This site on an N-acetyltransferase from Bacillota posed a mixed chemical problem. A binder had to satisfy the backbone hydrogen bonds of a strand edge, fit against a glycine-rich loop, and cover a helix bearing both greasy and charged side chains.

Target sequence: MIRKIEKDDKELFLRLTRAFYASPAVLHSVPDSYHTAVFEEMMRSDVYAEGYFLLADDGTVSGYALLAKTYSHEAGGLVVWIEEIYTAPEARGKGLGSEFFTFLEKRYGGVARRLRLETEPENERAEALYRRLGFEALGYRPFYKELNCDERNV

Starting 65-residue minibinder: RIDMEFTPADEIVMQLRSSLEDLDEHRRLYRILDEAGDDEEEAIRRVREEMSEEIYERFLRVLNQ

Co-folded model of the target and the binder:
């Protein structure tokens, strides 16, 4: 089952996102304040970010997903990014992944113009899966630059 | 970053997702396929009995690919 993360879920969300960022699936740690910051942003507004819990059949919260939202001139509207999906090890292989993709298509069908995600270039299994799910690779190479107006020389 | 597992049952359900009315149908189909495992005849029998005709017909097409 899929449910939106709400104000009373703060401690539960923080436990899950800390577990994810400590797992082998995430190579780089982040400051603990980043987990709190994304929770506060999801509670403030759904313009930039939305979070969902993934529930086992017995109602146990077994993972989470984090979405980012952008407006794209090229896509002609709303684009929903699948930023993170985490399933606890004990909840794997129980259909939560496919349930979430089905949820997204039902939730954002007729509302969003695109779903987007990214995977590492070497991850051929994930790429093959996403192509079977109807995703296509974009021809753009992403770049980033850190903007840190509060950074002091460390 | 996406850390989840897709089983063979997940992949079949995702191929049929356009015919699923809601998440309850998704979970029902997933359970049938997961419980049947490698028993294709049992999966066919249960999908015919428990799901819509549209899902049953599309399921047969997916199995014949």
């Amino acid at each position: 089952m899929i449910r939106k993360i709400e104000k009373d879920d703060k401690e539960l969300f923080l436990r899950l996102t800390r577990a994810f960022y400590a797992s082998p699936a995430v190579l780089h740690s982040v400051p603990d304040s980043y987990h709190t910051a994304v929770f506060e942003e999801m509670m403030r507004s759904d313009v930039y970010a939305e979070g969902y819990f993934l529930l086992a059949d017995d109602g146990t919260v077994s993972g989470y997903a984090l979405l980012a939202k952008t407006y794209s001139h090229e896509a002609g509207g709303l684009v929903v990014w699948i930023e993170e999906i985490y399933t606890a090890p004990e909840a794997r292989g129980k259909g939560l992944g496919s349930e979430f993709f089905t949820f997204l298509e039902k939730r954002y069908g007729g509302v969003a113009r695109r779903l987007r995600l990214e995977t590492e270039p070497e991850n051929e299994r994930a790429e093959a899966l996403y192509r079977r799910l109807g995703f296509e690779a974009l021809g753009y190479r992403p770049f980033y630059k850190e903007l840190n107006c509060d950074e002091r020389n460390v | 970053r996406i850390d989840m597992e897709f089983t063979p049952a997940d992949e079949i359900v995702m191929q049929l997702r356009s015919s699923l009315e809601d998440l309850d149908e998704h979970r029902r189909l997933y359970r049938i396929l997961d419980e049947a495992g490698d028993d294709e005849e049992e999966a066919i029998r249960r999908v015919r009995e428990e799901m819509s005709e549209e899902i049953y017909e599309r399921f047969l097409r997916v199995l014949n690919q």

The binder's opening strand paired with the target's strand around Ile85, while two binder helices lay against the target helix carrying Ser98 and Phe101. All structures and binding effects here came from a prediction model and are presumably reasonable guesses, not measurements. Each design was compared with the reference, the best design up to that point.

## Design 1: D3W and F6Q

With D3W and F6Q, predicted binding decreased sharply. The binder's Asp3 had formed a salt bridge with target Arg92, and its Phe6 had nestled against target Phe101, Leu129 and Leu133. The mutations removed a charge and a hydrophobic ring together. No reliable pose emerged, and neither could be blamed alone.

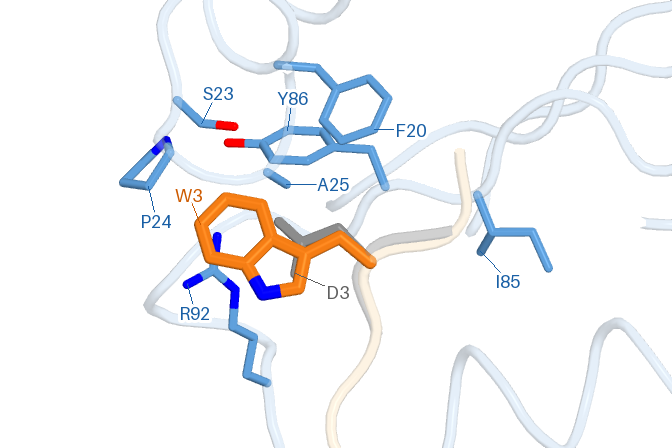
D3W near target Phe20, Tyr86 and Arg92, with the old side chain gray, the new one orange and target residues blue. Only one of the repeated predictions is pictured each time, with dashes for its possible hydrogen bonds; only those that persist from model to model count as bonds in the text.

## Design 2: L20R

L20R was a predicted setback. The binder's loop residue Leu20 had hydrogen-bonded through its backbone to target Lys106. Arginine may have brought repelling charges together, but the variant could not be placed reliably enough to tell.

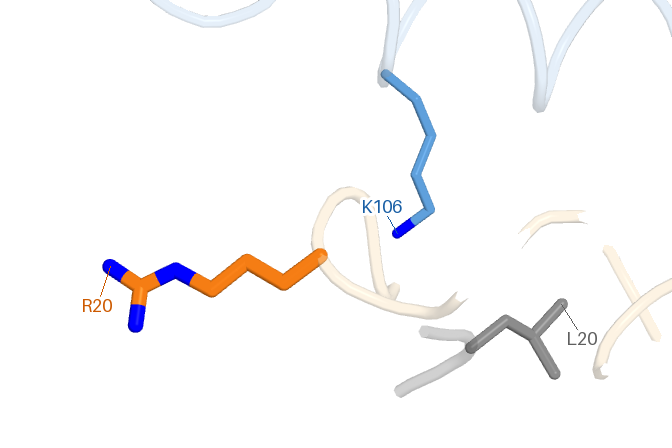
L20R, laid onto the earlier design's pose, beside target Lys106.

## Design 3: M14V

The M14V variant was expected to bind more weakly than the reference. Met14, in the binder's first helix, had reached target Ser98, Phe101 and Leu133. The shorter valine lost Phe101, suggesting that this hydrophobic patch rewarded reach.

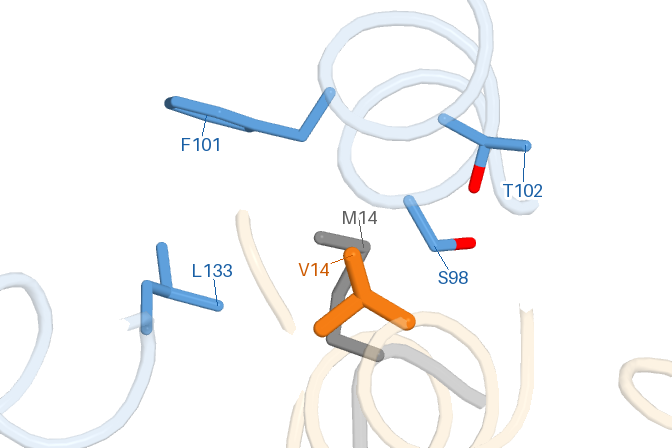
M14V with target Ser98, Phe101 and Leu133.

## Design 4: D10S and R27Y

Carrying D10S and R27Y, this binder was modelled as binding far more weakly. Its Asp10 had hydrogen-bonded to target Ser98, and its Arg27 had formed a salt bridge with target Glu99. Either loss might have mattered, and no dependable pose remained to inspect.

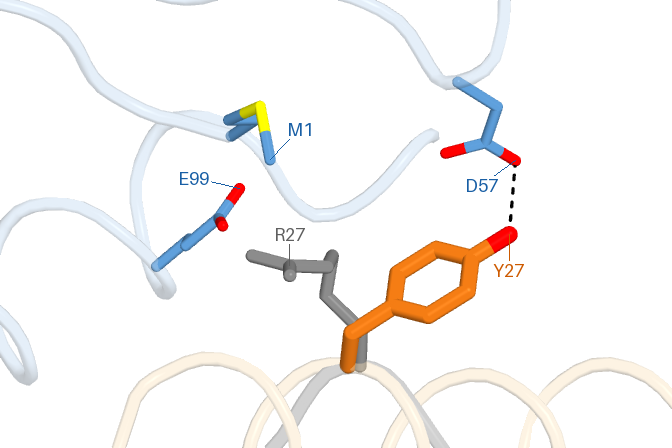
R27Y with target Met1, Asp57 and Glu99.

## Design 5: L23K

L23K left predicted binding essentially unchanged. Leu23, in the binder's second helix, had rested against target Thr102 and Phe103, whereas lysine only grazed target Met1. The leucine's contacts seemed dispensable, although shifts elsewhere, including a lost salt bridge to target Arg92, complicated that reading.

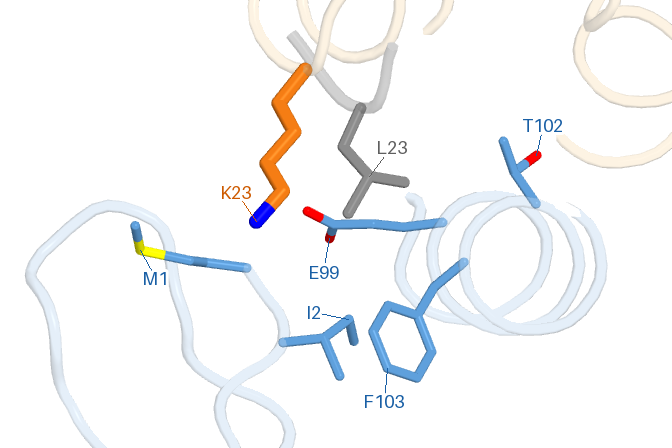
L23K with target Met1, Thr102 and Phe103.

## Design 6: R1P

R1P was a neutral change in the prediction. Proline at the start of the binder's strand gave up arginine's salt bridge to target Glu120 and its hydrogen bonds to Ala25 and Glu83. It still touched target Phe20 and Val26 and paired with the Ile85 backbone, which apparently sufficed.

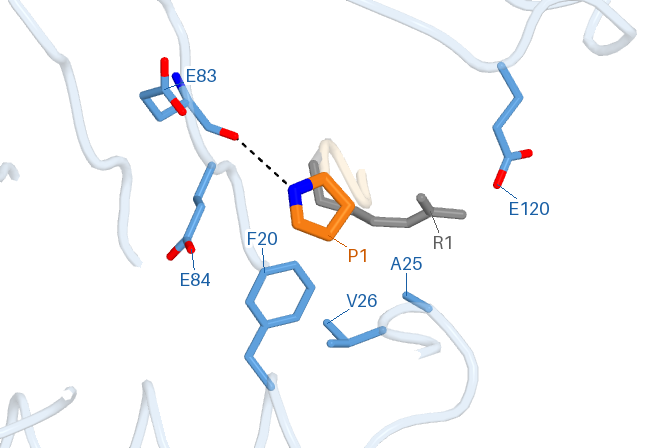
R1P with target Phe20, Val26 and Glu120.

## Design 7: I2D and L23V

For I2D with L23V, computed binding was weaker than the reference's, and the pose was uncertain. The binder's Ile2 had sat among target Ile82, Ile85 and Leu117, a costly place to bury a charge. Since binder position 23 had tolerated lysine, aspartate was the likelier culprit, though it was never tested alone.

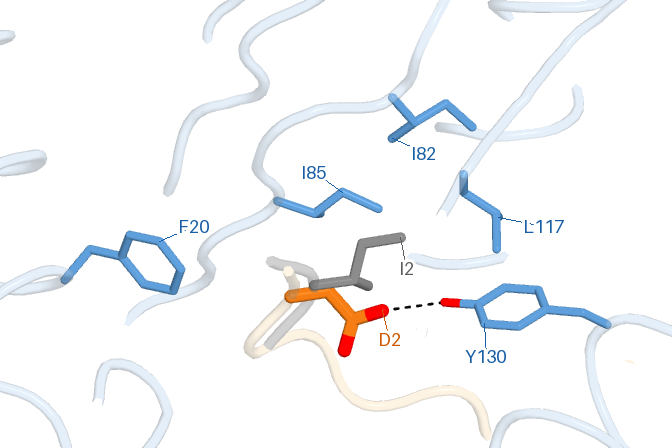
I2D with target Ile82, Ile85 and Leu117.

## Design 8: Y30F

The Y30F binder was predicted to bind more strongly and became the reference. Tyr30, in its second helix, had hydrogen-bonded to the backbone of target Gly93 and Gly95. Phenylalanine lost those bonds but kept the ring against target Lys94 and Gly95. Perhaps the hydroxyl's bonds had not repaid the cost of removing its surrounding water.

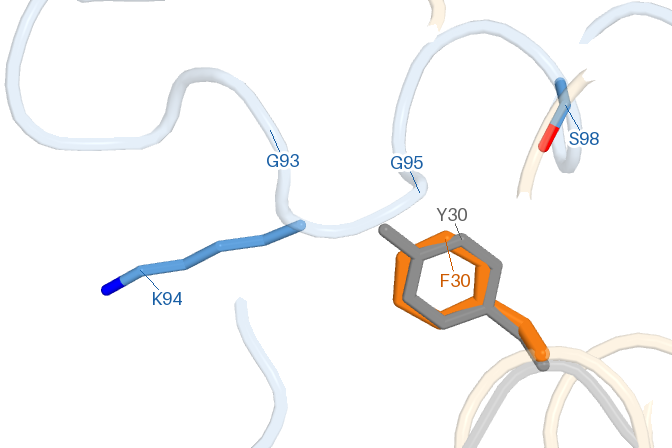
Y30F beside target Gly93, Lys94 and Gly95.

## Design 9: M4E

M4E increased predicted binding and joined Y30F in the reference. Met4, just past the binder's strand, had touched target Ile85, Gly97 and Phe101. Glutamate instead hydrogen-bonded to target Thr87 and the backbone of Gly93 and Gly97. Backbone amides near the start of a helix suit a carboxylate, which plausibly explained the gain. Meanwhile the binder's Ile2 took up contact with target Phe101.

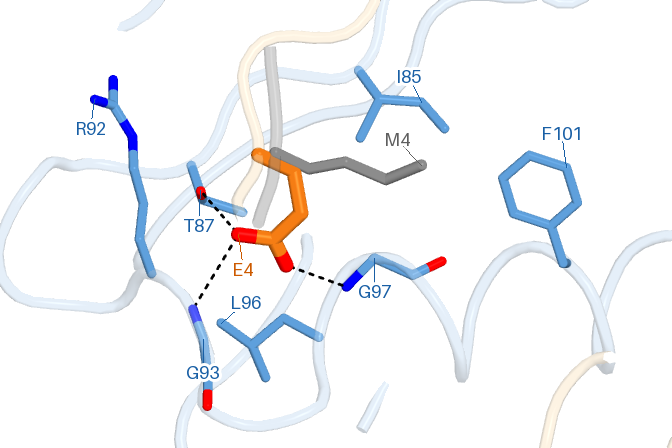
M4E with target Thr87, Gly93 and Gly97.

## Design 10: E21K

E21K was computed to be neutral. Both glutamate and lysine in this binder loop only brushed target Lys106, probably leaving the reversed charge mostly in water.

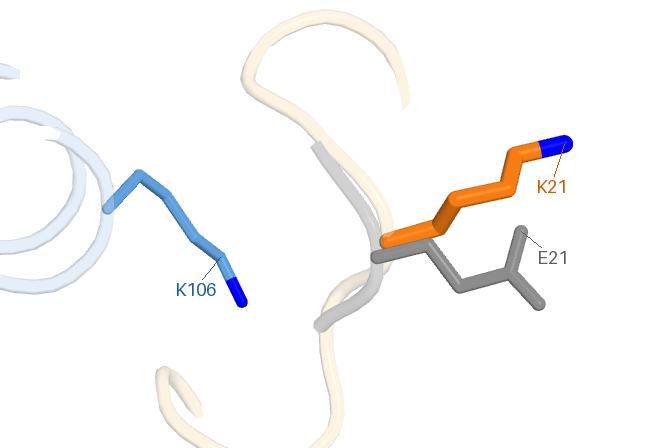
E21K near target Lys106.

## Design 11: S19T

The S19T variant's expected binding was on par with the reference's. Neither serine nor threonine at the end of the binder's first helix made lasting contact with the target, so the added methyl group had little to act on.

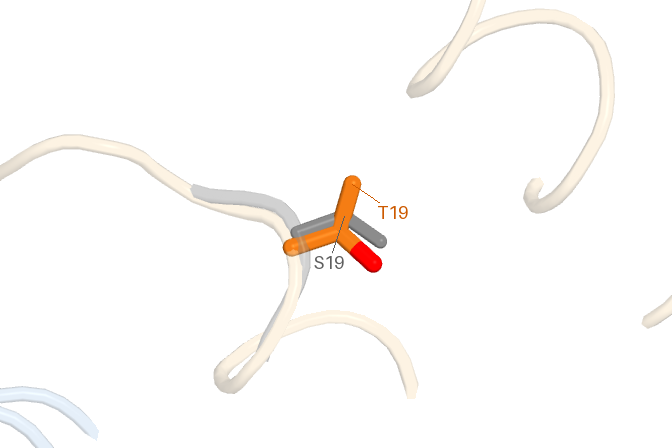
S19T, with no target residue close enough to be drawn.

## Design 12: D10Y

With D10Y, the binder was predicted to bind far more weakly and had no trustworthy pose. Its Asp10 had sat against target Ser98 and hydrogen-bonded to it. A bulky ring might not have fitted, but serine had also fared badly here, alongside R27Y, hinting that the carboxylate itself mattered.

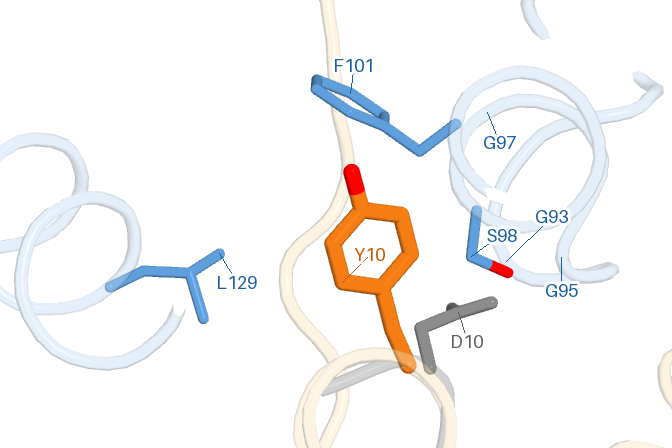
D10Y with target Gly97, Ser98 and Phe101.

## Design 13: I2F

I2F caused a large decrease in modelled binding. The binder's Ile2 had touched target Ile85 and Phe101; phenylalanine also reached Ile82, Glu84, Leu117 and Tyr130. Yet the binder's Glu4 lost its hydrogen bond to target Gly93. The larger ring may have pushed the strand out of position, a reminder that more contact need not mean a better fit.

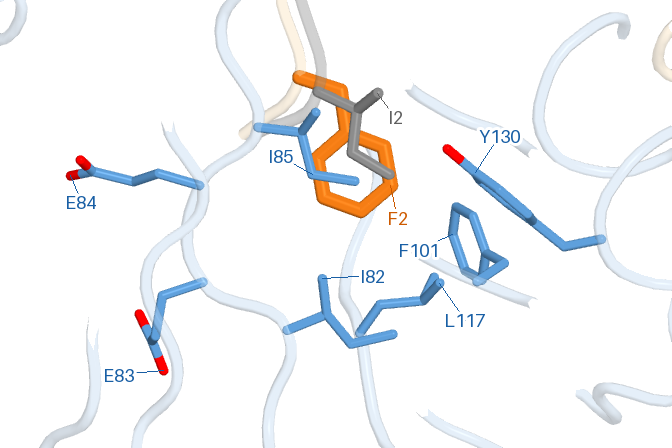
I2F among target Ile85, Phe101, Leu117 and Tyr130.

## Design 14: D22A

D22A was a major predicted setback, leaving the pose unresolved. Neither Asp22 nor any lost contact offered an explanation, since this binder loop residue had no persistent target partner. Aspartate often caps the start of a helix, so it may have steadied the binder's second helix.

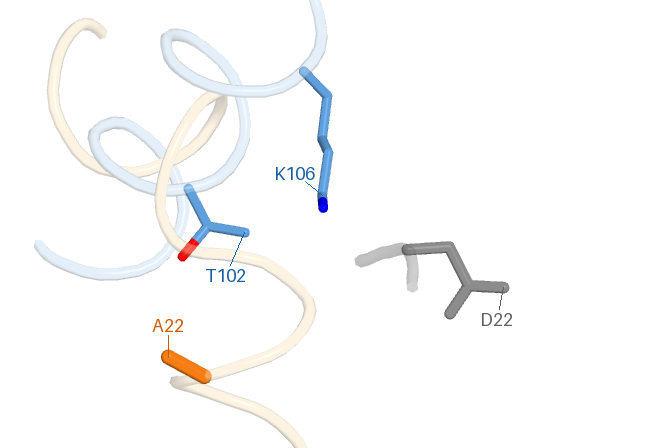
D22A, laid onto the earlier design's pose, near target Thr102 and Lys106.

## Design 15: D3W

With D3W alone, computed binding matched the reference's. Tryptophan in the binder's strand kept the backbone pairing with target Ile85 and Thr87, and leaned against target Arg92 in place of the salt bridge. This pointed to F6Q as the trouble in the first design, although the reference had since changed.

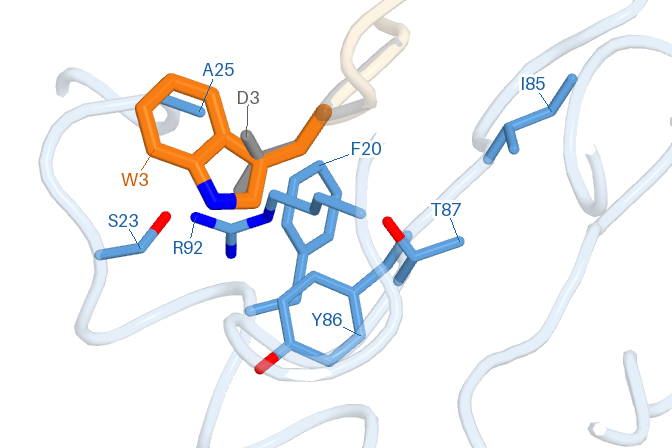
D3W with target Phe20, Tyr86 and Arg92.

## Design 16: D3N and R17M

The binder with D3N and R17M was predicted to bind more strongly, and both mutations were kept. Its Asn3 preserved the strand pairing without the salt bridge to target Arg92. In its first helix, Met17 gave up arginine's salt bridge to target Glu105 and hydrogen bond to Leu133, but gained contact with Phe101. Extra hydrophobic cover was a plausible benefit, though neither mutation was isolated.

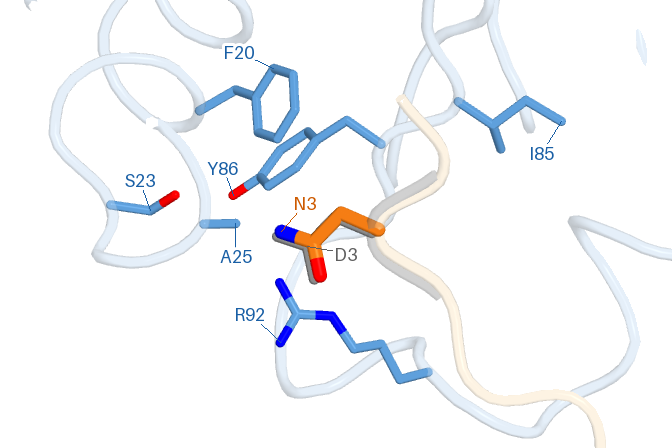
D3N with target Phe20, Tyr86 and Arg92.

## What the target favored

The best design combined Y30F, M4E, D3N and R17M. It was predicted to bind far better than the starting design, with a confidently modelled interface.

Final sequence: RINEEFTPADEIVMQLMSSLEDLDEHRRLFRILDEAGDDEEEAIRRVREEMSEEIYERFLRVLNQ

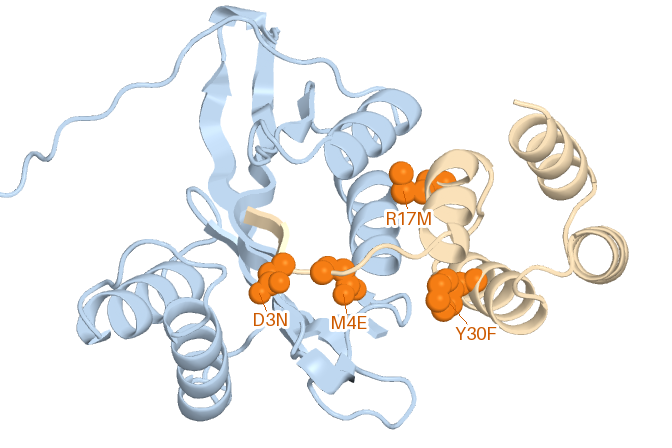
The whole final complex, with the target pale blue, the binder pale orange and side chains that differ from the start as orange spheres.

The predictions favored a binder strand paired with target Ile85 and Thr87, with latitude in the side chains at binder positions 1 and 3. They preferred a modest hydrophobic residue, isoleucine, at binder position 2, and glutamate at position 4 to engage the target's glycine-rich loop. Against that same loop, phenylalanine did better than tyrosine at binder position 30.

The target patch around Phe101 appeared to want hydrophobic cover with enough reach, supplied by the binder's Phe6, Met14 and possibly Met17. The predictions also favored keeping the binder's Asp10 against target Ser98, and its Asp22, perhaps for the fold. They weighed against a bulky ring at binder positions 2 or 10, valine at 14 and arginine at 20, and more tentatively against a charge at 2 or a polar residue at 6.